Designing an antibody Fv against a Hyphomicrobiales antibiotic biosynthesis monooxygenase

The binder covers a patch of this Hyphomicrobiales antibiotic biosynthesis monooxygenase that takes in the end of a helix, nearby strands and loops, the N-terminus and the C-terminal tail. All structures and binding outcomes here are computed predictions, and none has been measured in an assay.

Target: MLFVIATLSLEPGTADAFVAATRNLLQETRKEPGCLSYDLNADVTDATKLVFVERWESRAALDAHFRTPHIAAWRETALKHVKSRRIEIIENATVQVI

Starting Fv: VH: QVQLQESGPGLVKPSETLSLTCTVSGFSVSDHAWHWVRQAPGKGLEWLGVIYSDGTKIYNTPFTSRLTISVDTSKNQFSLKLSSVTAADTAVYYCARRDGKAFQHWGQGTLVTVSS VL: EIVLTQSPDFQSVTPKEKVTITCRASQSVREDLHWYQQKPDQSPKLLIKHADELQSGIPSRFSGSGSGTDFTLTINSLEAEDAATYYCQQNDGNLTTFGQGTKLEIK

Predicted starting complex, target first:
């Protein structure tokens, strides 16, 4: 299982437009066969900071995700609001649910 | 085309270890995540845990101290061990694979009775 | 842990009538709610995934709806072969849980 944390810094004042342009990405990604979870989170103290928290069944599933039509559409509409992003991929973790 | 088949002893003594194997046909066991689900007689379905292709394991909370799921790639199998069993562990045990988040593929199930 | 509560636990139903089974989640599962049919001595069979996506080979009298916490499985014009136990299931990243089941009997 891959755990993915994608931290985005947005252009000021663009969060609502970014979220609106991202709703279809969230909905379609959650239907992908290898998507275990896919959540977009806002930092309650910084309106320019958003974090995707993702769980993927395998690297192959994550790679297939990047080739989907909904990712392509998202790049055309939402990505223009993003100043920078950092993507962290965590593999072979020990997961304990308490 | 995809087949999952549970195998193992149908009777286990209390305090011993329940051990089952699922033989996978049509897929490589190393390319997917594999699940165990059980059903006590007259009761509902209970998810036990999963093993992912990278070796990540997640066990349902009541079973974290007793459950082990493992893979044998040479035999295209994955297995279940449940230690310190009681009568409450009497159930039909299913191996399963998800397609996305839903279980599309199930074994036929095998009854394991915990009795003296 | 996300608890799924089904209603009713049991229902005796007349053929050709509409049957509604509900599943309520303790937390939002968005659309990640799936329905299974299980006949006696058989493995569960996937009917619907992602709340409303009818699986290939499942009769069109089955449908699903809902999002968030409240979900419904509907059987329009019930047939005798639909006598079974029905389960809802969720997976929101780590743990999988099933509802307690709803048993439908004919008559």
């Amino acid at each position: 299982m891959l755990f993915v944390i994608a931290t985005l810094s947005l252009e000021p004042g663009t969060a609502d437009a970014f979220v609106a342009a991202t709703r279809n990405l969230l909905q379609e990604t959650r239907k992908e066969p290898g998507c275990l979870s896919y959540d977009l989170n806002a930092d309650v103290t910084d309106a320019t900071k958003l974090v995707f928290v993702e769980r993927w069944e395998s690297r192959a599933a994550l790679d297939a995700h990047f080739r989907t039509p909904h990712i392509a559409a998202w790049r055309e509409t939402a990505l223009k609001h993003v100043k920078s992003r950092r993507i962290e991929i965590i593999e072979n973790a020990t997961v304990q649910v308490i | 085309q995809v087949q999952l088949q549970e195998s193992g002893p149908g009777l286990v003594k209390p305090s011993e270890t329940l051990s089952l194997t699922c033989t996978v046909s049509g897929f490589s066991v190393s390319d997917h995540a594999w699940h165990w689900v059980r059903q006590a007689p007259g009761k509902g379905l209970e998810w036990l845990g999963v093993i992912y292709s990278d070796g990540t394991k997640i066990y349902n909370t009541p079973f974290t101290s007793r459950l082990t799921i493992s893979v044998d790639t040479s035999k295209n199998q994955f297995s279940l061990k449940l230690s310190s069993v009681t009568a409450a562990d009497t159930a039909v045990y299913y191996c399963a694979r998800r397609d996305g988040k839903a279980f599309q593929h199930w074994g036929q199930g095998t009854l394991v009775t915990v009795s003296s | 842990e996300i608890v799924l509560t089904q209603s009713p636990d049991f229902q005796s139903v007349t053929p050709k009538e509409k049957v509604t089974i509900t599943c309520r989640a303790s937390q939002s599962v968005r659309e990640d709610l799936h329905w299974y049919q299980q006949k006696p001595d058989q493995s569960p069979k996937l009917l619907i995934k992602h709340a409303d996506e009818l699986q290939s080979g499942i009769p069109s009298r089955f449908s699903g709806s809902g999002s968030g916490t409240d979900f419904t499985l509907t059987i329009n014009s019930l047939e005798a072969e639909d006598a079974a136990t029905y389960y809802c299931q969720q997976n929101d990243g780590n743990l999988t849980t099933f509802g307690q089941g709803t048993k439908l009997e004919i008559k």

Numbering is sequential along each chain, with no antibody scheme applied. At the start, heavy-chain CDR2 lies over target M1, heavy-chain CDR3 reaches target P33 and L36, and the light chain meets target R30, K31, D39 and V97. Each variant is compared with the working design, meaning the best one so far.

Light-chain R30Y outperforms the starting design in silico. The arginine forms a salt bridge with target D39, but it also lies against the positively charged target R30. Tyrosine keeps that packing and hydrogen bonds to D39, so the likely benefit is losing the repulsion while still giving the aspartate a partner. This variant becomes the working design.

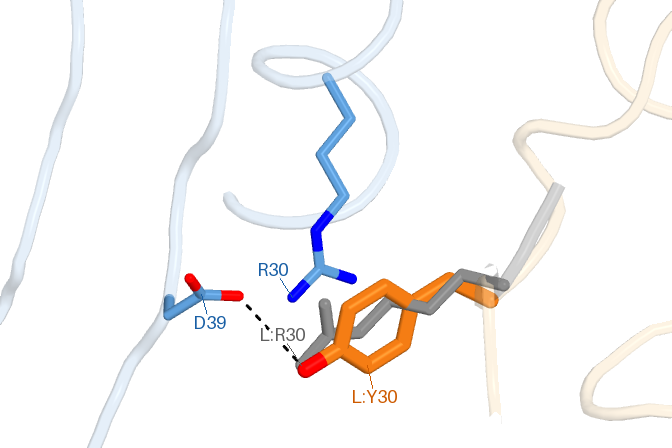
Light-chain R30Y beside target R30 and D39, with the old side chain gray, the new one orange and target residues blue. These views use one predicted model apiece and draw its polar contacts as dashes; only those that persist from model to model count as bonds in the text.

Heavy-chain D54I and K57E with light-chain Y30E underperform badly in silico, and the variant cannot be placed reliably on the target. Isoleucine cannot reproduce the hydrogen bond from heavy-chain D54 to the target M1 backbone, and a glutamate at light-chain 30 would face the acidic target D39. Either could be responsible, while heavy-chain K57 has only a glancing contact to lose.

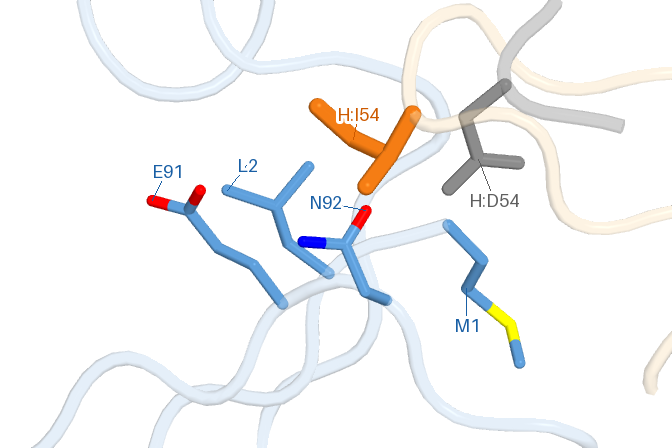
Heavy-chain D54I near target M1, L2, E91 and N92.

A variant with heavy-chain A33H, Y52K and D99Y also underperforms by a wide margin in silico, with no credible binding mode. In the working design, heavy-chain Y52 rests on target M1, L36 and E57, heavy-chain A33 sits against that same glutamate, and heavy-chain D99 grazes target P33. Removing the aromatic ring while adding bulk nearby plausibly spoils this fit.

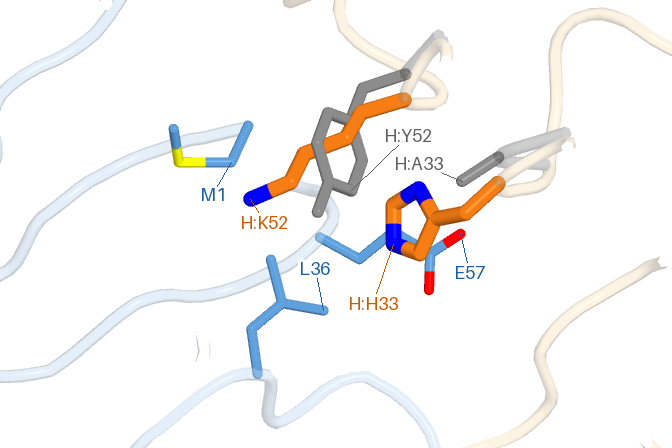
Heavy-chain Y52K and A33H laid onto the earlier design's pose, with target M1, L36 and E57.

Heavy-chain T56S, K57H and G100S together outperform the working design in silico. Where threonine simply rests on target M1, heavy-chain S56 hydrogen bonds to the backbone of target M1 and A93 and nestles against N92 through T94. Heavy-chain H57 replaces a marginal contact with packing on target T94 and backbone hydrogen bonds to T94 and V95. Heavy-chain S100 adds a hydroxyl that bonds to the target K31 backbone, although heavy-chain A33 loses its bond to target E57.

An extended tail offers exposed backbone groups, so closer pairing with it is a reasonable explanation, but no mutation can be credited alone. All three are carried forward.

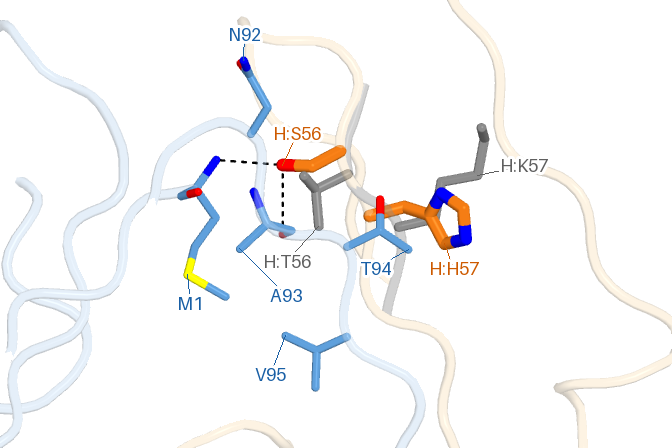
Heavy-chain T56S and K57H alongside target M1 and N92 through V95.

Combining heavy-chain A33Y and Y52G with light-chain N94I gives a variant that strongly underperforms in silico and has no dependable pose. Glycine removes the ring that covers target M1, L36 and E57, and a tyrosine at heavy-chain 33 does not rescue the combination. Isoleucine also cannot make the hydrogen bond that light-chain N94 now has with target R55.

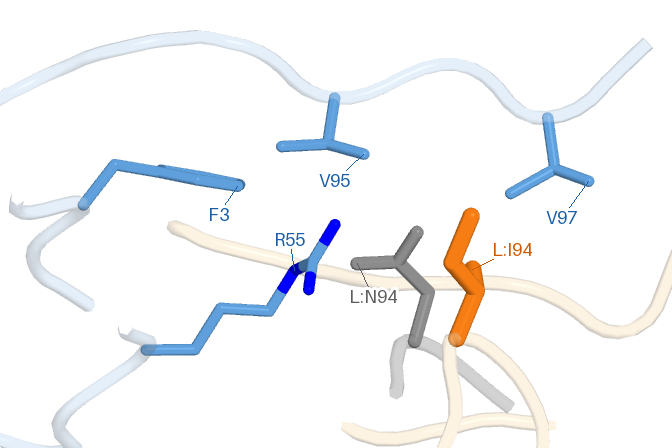
Light-chain N94I among target F3, R55, V95 and V97.

Heavy-chain S56E and I58E plus light-chain N91I fall far below the working design in silico. Without a trustworthy pose, only the old contacts offer clues. One glutamate replaces a small serine tucked against target backbone, and the other puts a charge where isoleucine meets the hydrophobic target V95. Both would probably be costly to bury. Light-chain N91 only brushes target L36.

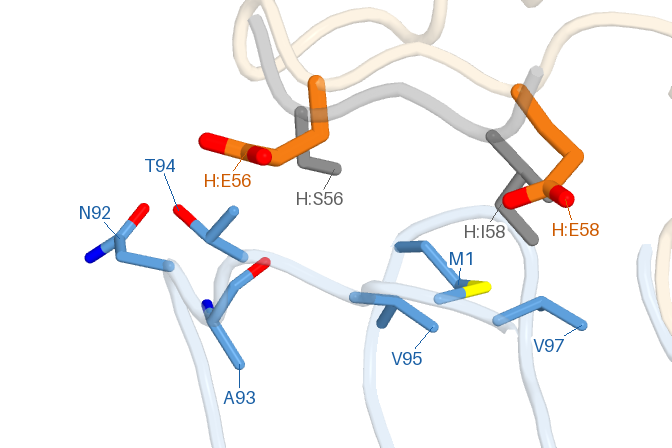
Heavy-chain S56E and I58E with target M1, N92 through V95, and V97.

Heavy-chain S56E, paired with the reversions heavy-chain S100G and light-chain Y30R, underperforms severely in silico. The complex is too uncertain to read. The mutations remove both serine hydroxyls that bond to target backbone and bring back an arginine that would face target R30, so the glutamate need not be the only problem.

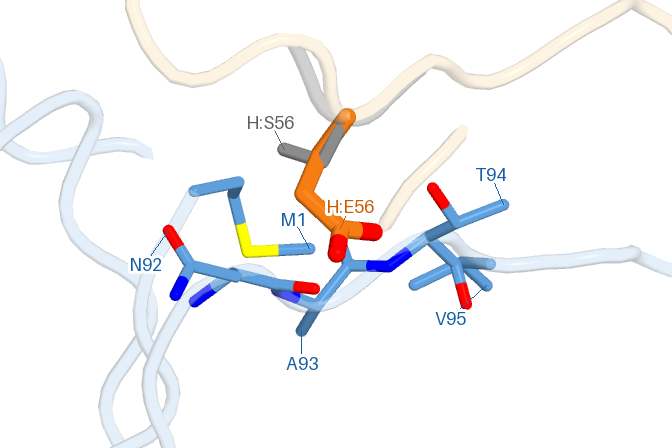
Heavy-chain S56E overlaid on the earlier design's pose, near target M1 and N92 through V95.

With heavy-chain S53Y, S56Y and K101F, the design greatly underperforms in silico and finds no convincing placement. Phenylalanine might mimic the packing of heavy-chain K101 on target L36, but its side chain cannot hydrogen bond to the target R30 backbone. Tyrosine may be too large for the niche of heavy-chain S56, while heavy-chain S53 makes little contact to begin with.

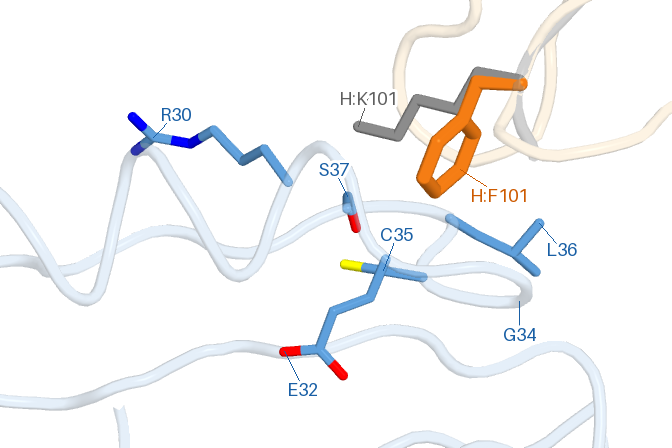
Heavy-chain K101F superimposed on the earlier design's pose, with target R30, C35 and L36.

Heavy-chain H57Y and K101D with light-chain E31Q likewise underperform heavily in silico, leaving the pose unresolved. Lysine can reach a backbone carbonyl and donate a hydrogen bond, whereas a short, negative aspartate would be repelled, so the link to target R30 is probably lost. The tyrosine could also disturb pairing with the target's tail. Light-chain E31 is peripheral.

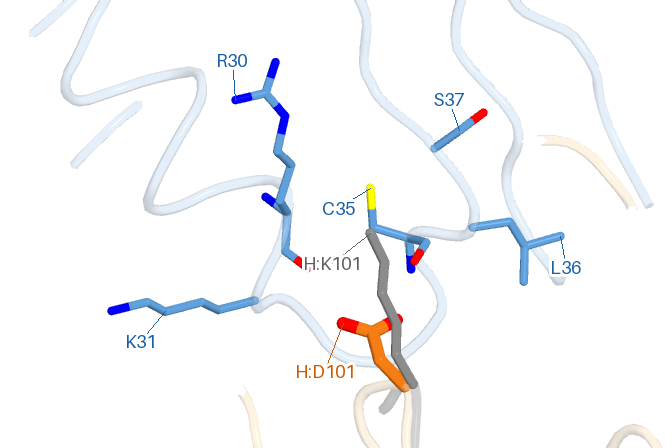
Heavy-chain K101D laid onto the earlier design's pose, with target R30, K31, C35 and L36.

Light-chain D92E alone underperforms in silico and is not kept. Both acids sit near the like-charged target D39, so the extra length does not relieve the repulsion. Across the interface, heavy-chain D54 and S56 lose their packing on target N92, and the serine loses its bond to target A93. This suggests a small shift in how the Fv sits.

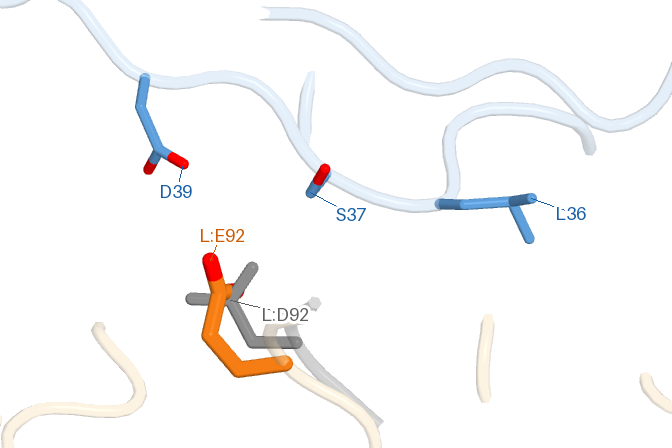
Light-chain D92E beside target L36, S37 and D39.

Heavy-chain Y52F and D54Y with light-chain N94R underperform sharply in silico. Phenylalanine retains the packing on target M1, L36 and E57, making the other mutations likelier causes. Heavy-chain Y54 gives up the bond to the target M1 backbone and scarcely reaches target N92, while light-chain R94 trades a hydrogen bond with target R55 for a like-charge encounter. The hold on target T94 also loosens, and new bonds to target E57 and E32 do not compensate.

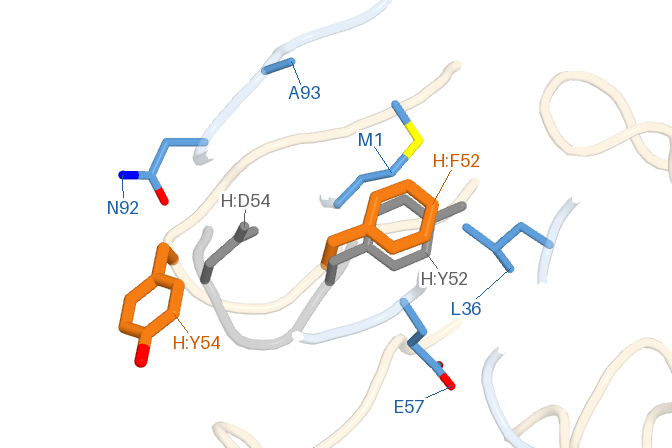
Heavy-chain Y52F and D54Y with target M1, L36, E57 and N92.

A variant carrying heavy-chain H57K and R98P with light-chain Y30R underperforms in silico. The lysine loses the bonds to target T94 and V95, and the neighbouring heavy-chain S56 loses much of its grip on the tail. The light-chain arginine regains the salt bridge to target D39 along with the repulsion from target R30. Heavy-chain 98 hardly meets the target as either residue, so contacts say little about the proline.

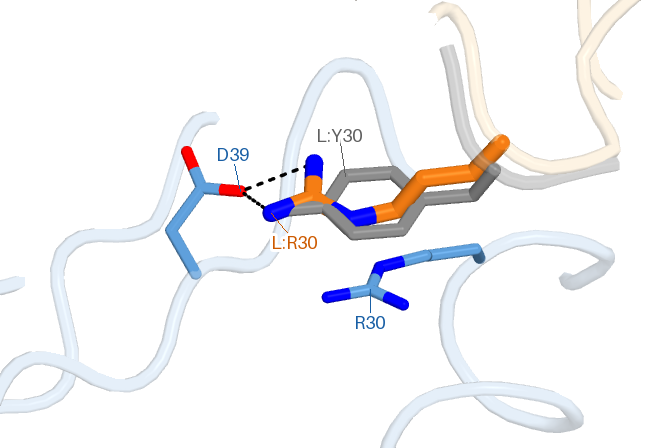
Light-chain Y30R next to target R30 and D39.

Light-chain D92E, N94G and L95F outperform the working design in silico, and all are carried forward. Light-chain E92 now leans on target S37, though it remains near D39. Glycine gives up the bond to target R55, and phenylalanine takes over from leucine on target V97. Heavy-chain T61 and K101 gain bonds to the backbone of target V97 and C35 respectively, and heavy-chain I58 reaches target M1, while some packing on target L36 and K31 is lost.

Since D92E underperforms alone, context matters. Glycine's flexibility and the larger ring may let the loop settle differently, but their effects are not separated.

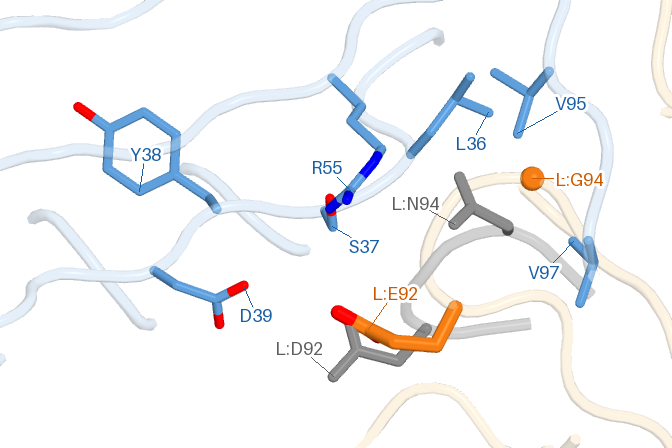
Light-chain D92E and N94G with target S37, D39, R55 and V97.

Heavy-chain H57K with light-chain Y30R and N91G underperforms this new working design by a large margin in silico. Lysine again loses the pairing with target T94 and V95, and arginine again faces target R30. Heavy-chain S56 and T61 also lose bonds to the tail. Light-chain 91 only skims target L36 before and after, so contacts leave the glycine's role unexplained.

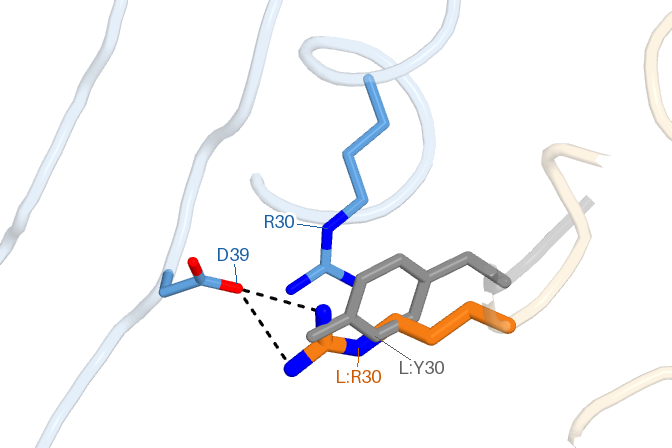
Light-chain Y30R with target R30 and D39.

Heavy-chain A33S with light-chain E92D and G93A underperforms in silico. The serine gains a hydrogen bond to target E57, and the new alanine keeps the backbone bond to target L36 while touching R55. However, the shorter acid leaves target S37, and heavy-chain I58 leaves target M1. These losses may outweigh the gains, even with the acid farther from target D39, but the contacts do not settle it.

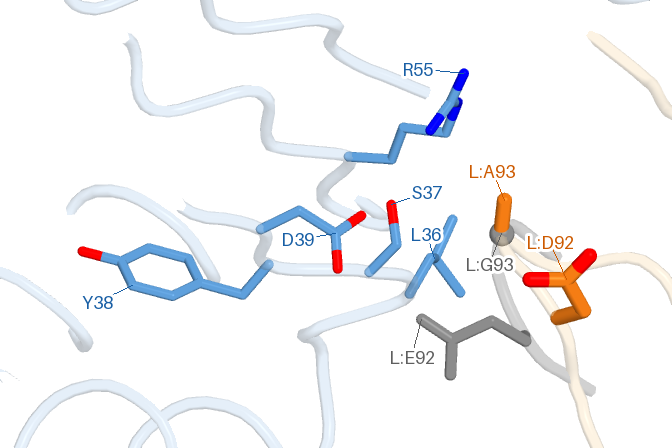
Light-chain G93A and E92D near target L36, S37, D39 and R55.

The best design overall carries heavy-chain T56S, K57H and G100S with light-chain R30Y, D92E, N94G and L95F. It far outperforms the start in silico, although confidence in its predicted interface is only moderate.

Final Fv: VH: QVQLQESGPGLVKPSETLSLTCTVSGFSVSDHAWHWVRQAPGKGLEWLGVIYSDGSHIYNTPFTSRLTISVDTSKNQFSLKLSSVTAADTAVYYCARRDSKAFQHWGQGTLVTVSS VL: EIVLTQSPDFQSVTPKEKVTITCRASQSVYEDLHWYQQKPDQSPKLLIKHADELQSGIPSRFSGSGSGTDFTLTINSLEAEDAATYYCQQNEGGFTTFGQGTKLEIK

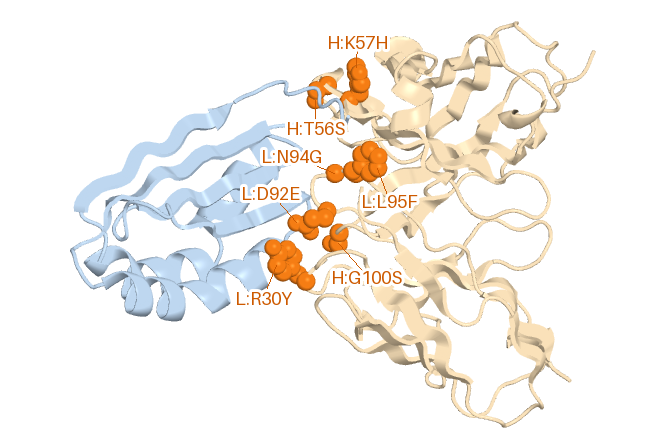
The final complex, with the target pale blue, the binder pale orange and side chains that differ from the start as orange spheres.

The predictions favor a binder that hydrogen bonds to this target's exposed backbone and covers the hydrophobic side chains beside it. On the heavy chain, that means a short polar D54, a small S56 and H57 along the target's N-terminus and tail, with T61 farther along. It also means an aromatic ring at heavy-chain 52, a hydrophobic residue at 58, and a long donor such as K101 for the backbone of target R30 and C35.

On the light chain, the clearest preference is neutral tyrosine over arginine at 30, between the target's opposite charges at R30 and D39. Light-chain E92, G94 and F95 are favored as a set, with G93 bonding to the target L36 backbone.

The predictions disfavor bulky or acidic replacements at heavy-chain 56 and 101, large hydrophobic ones at heavy-chain 54, lysine at heavy-chain 57, and arginines facing target R30 or R55. Most of these warnings come from combined mutations, so they are less certain for any single position.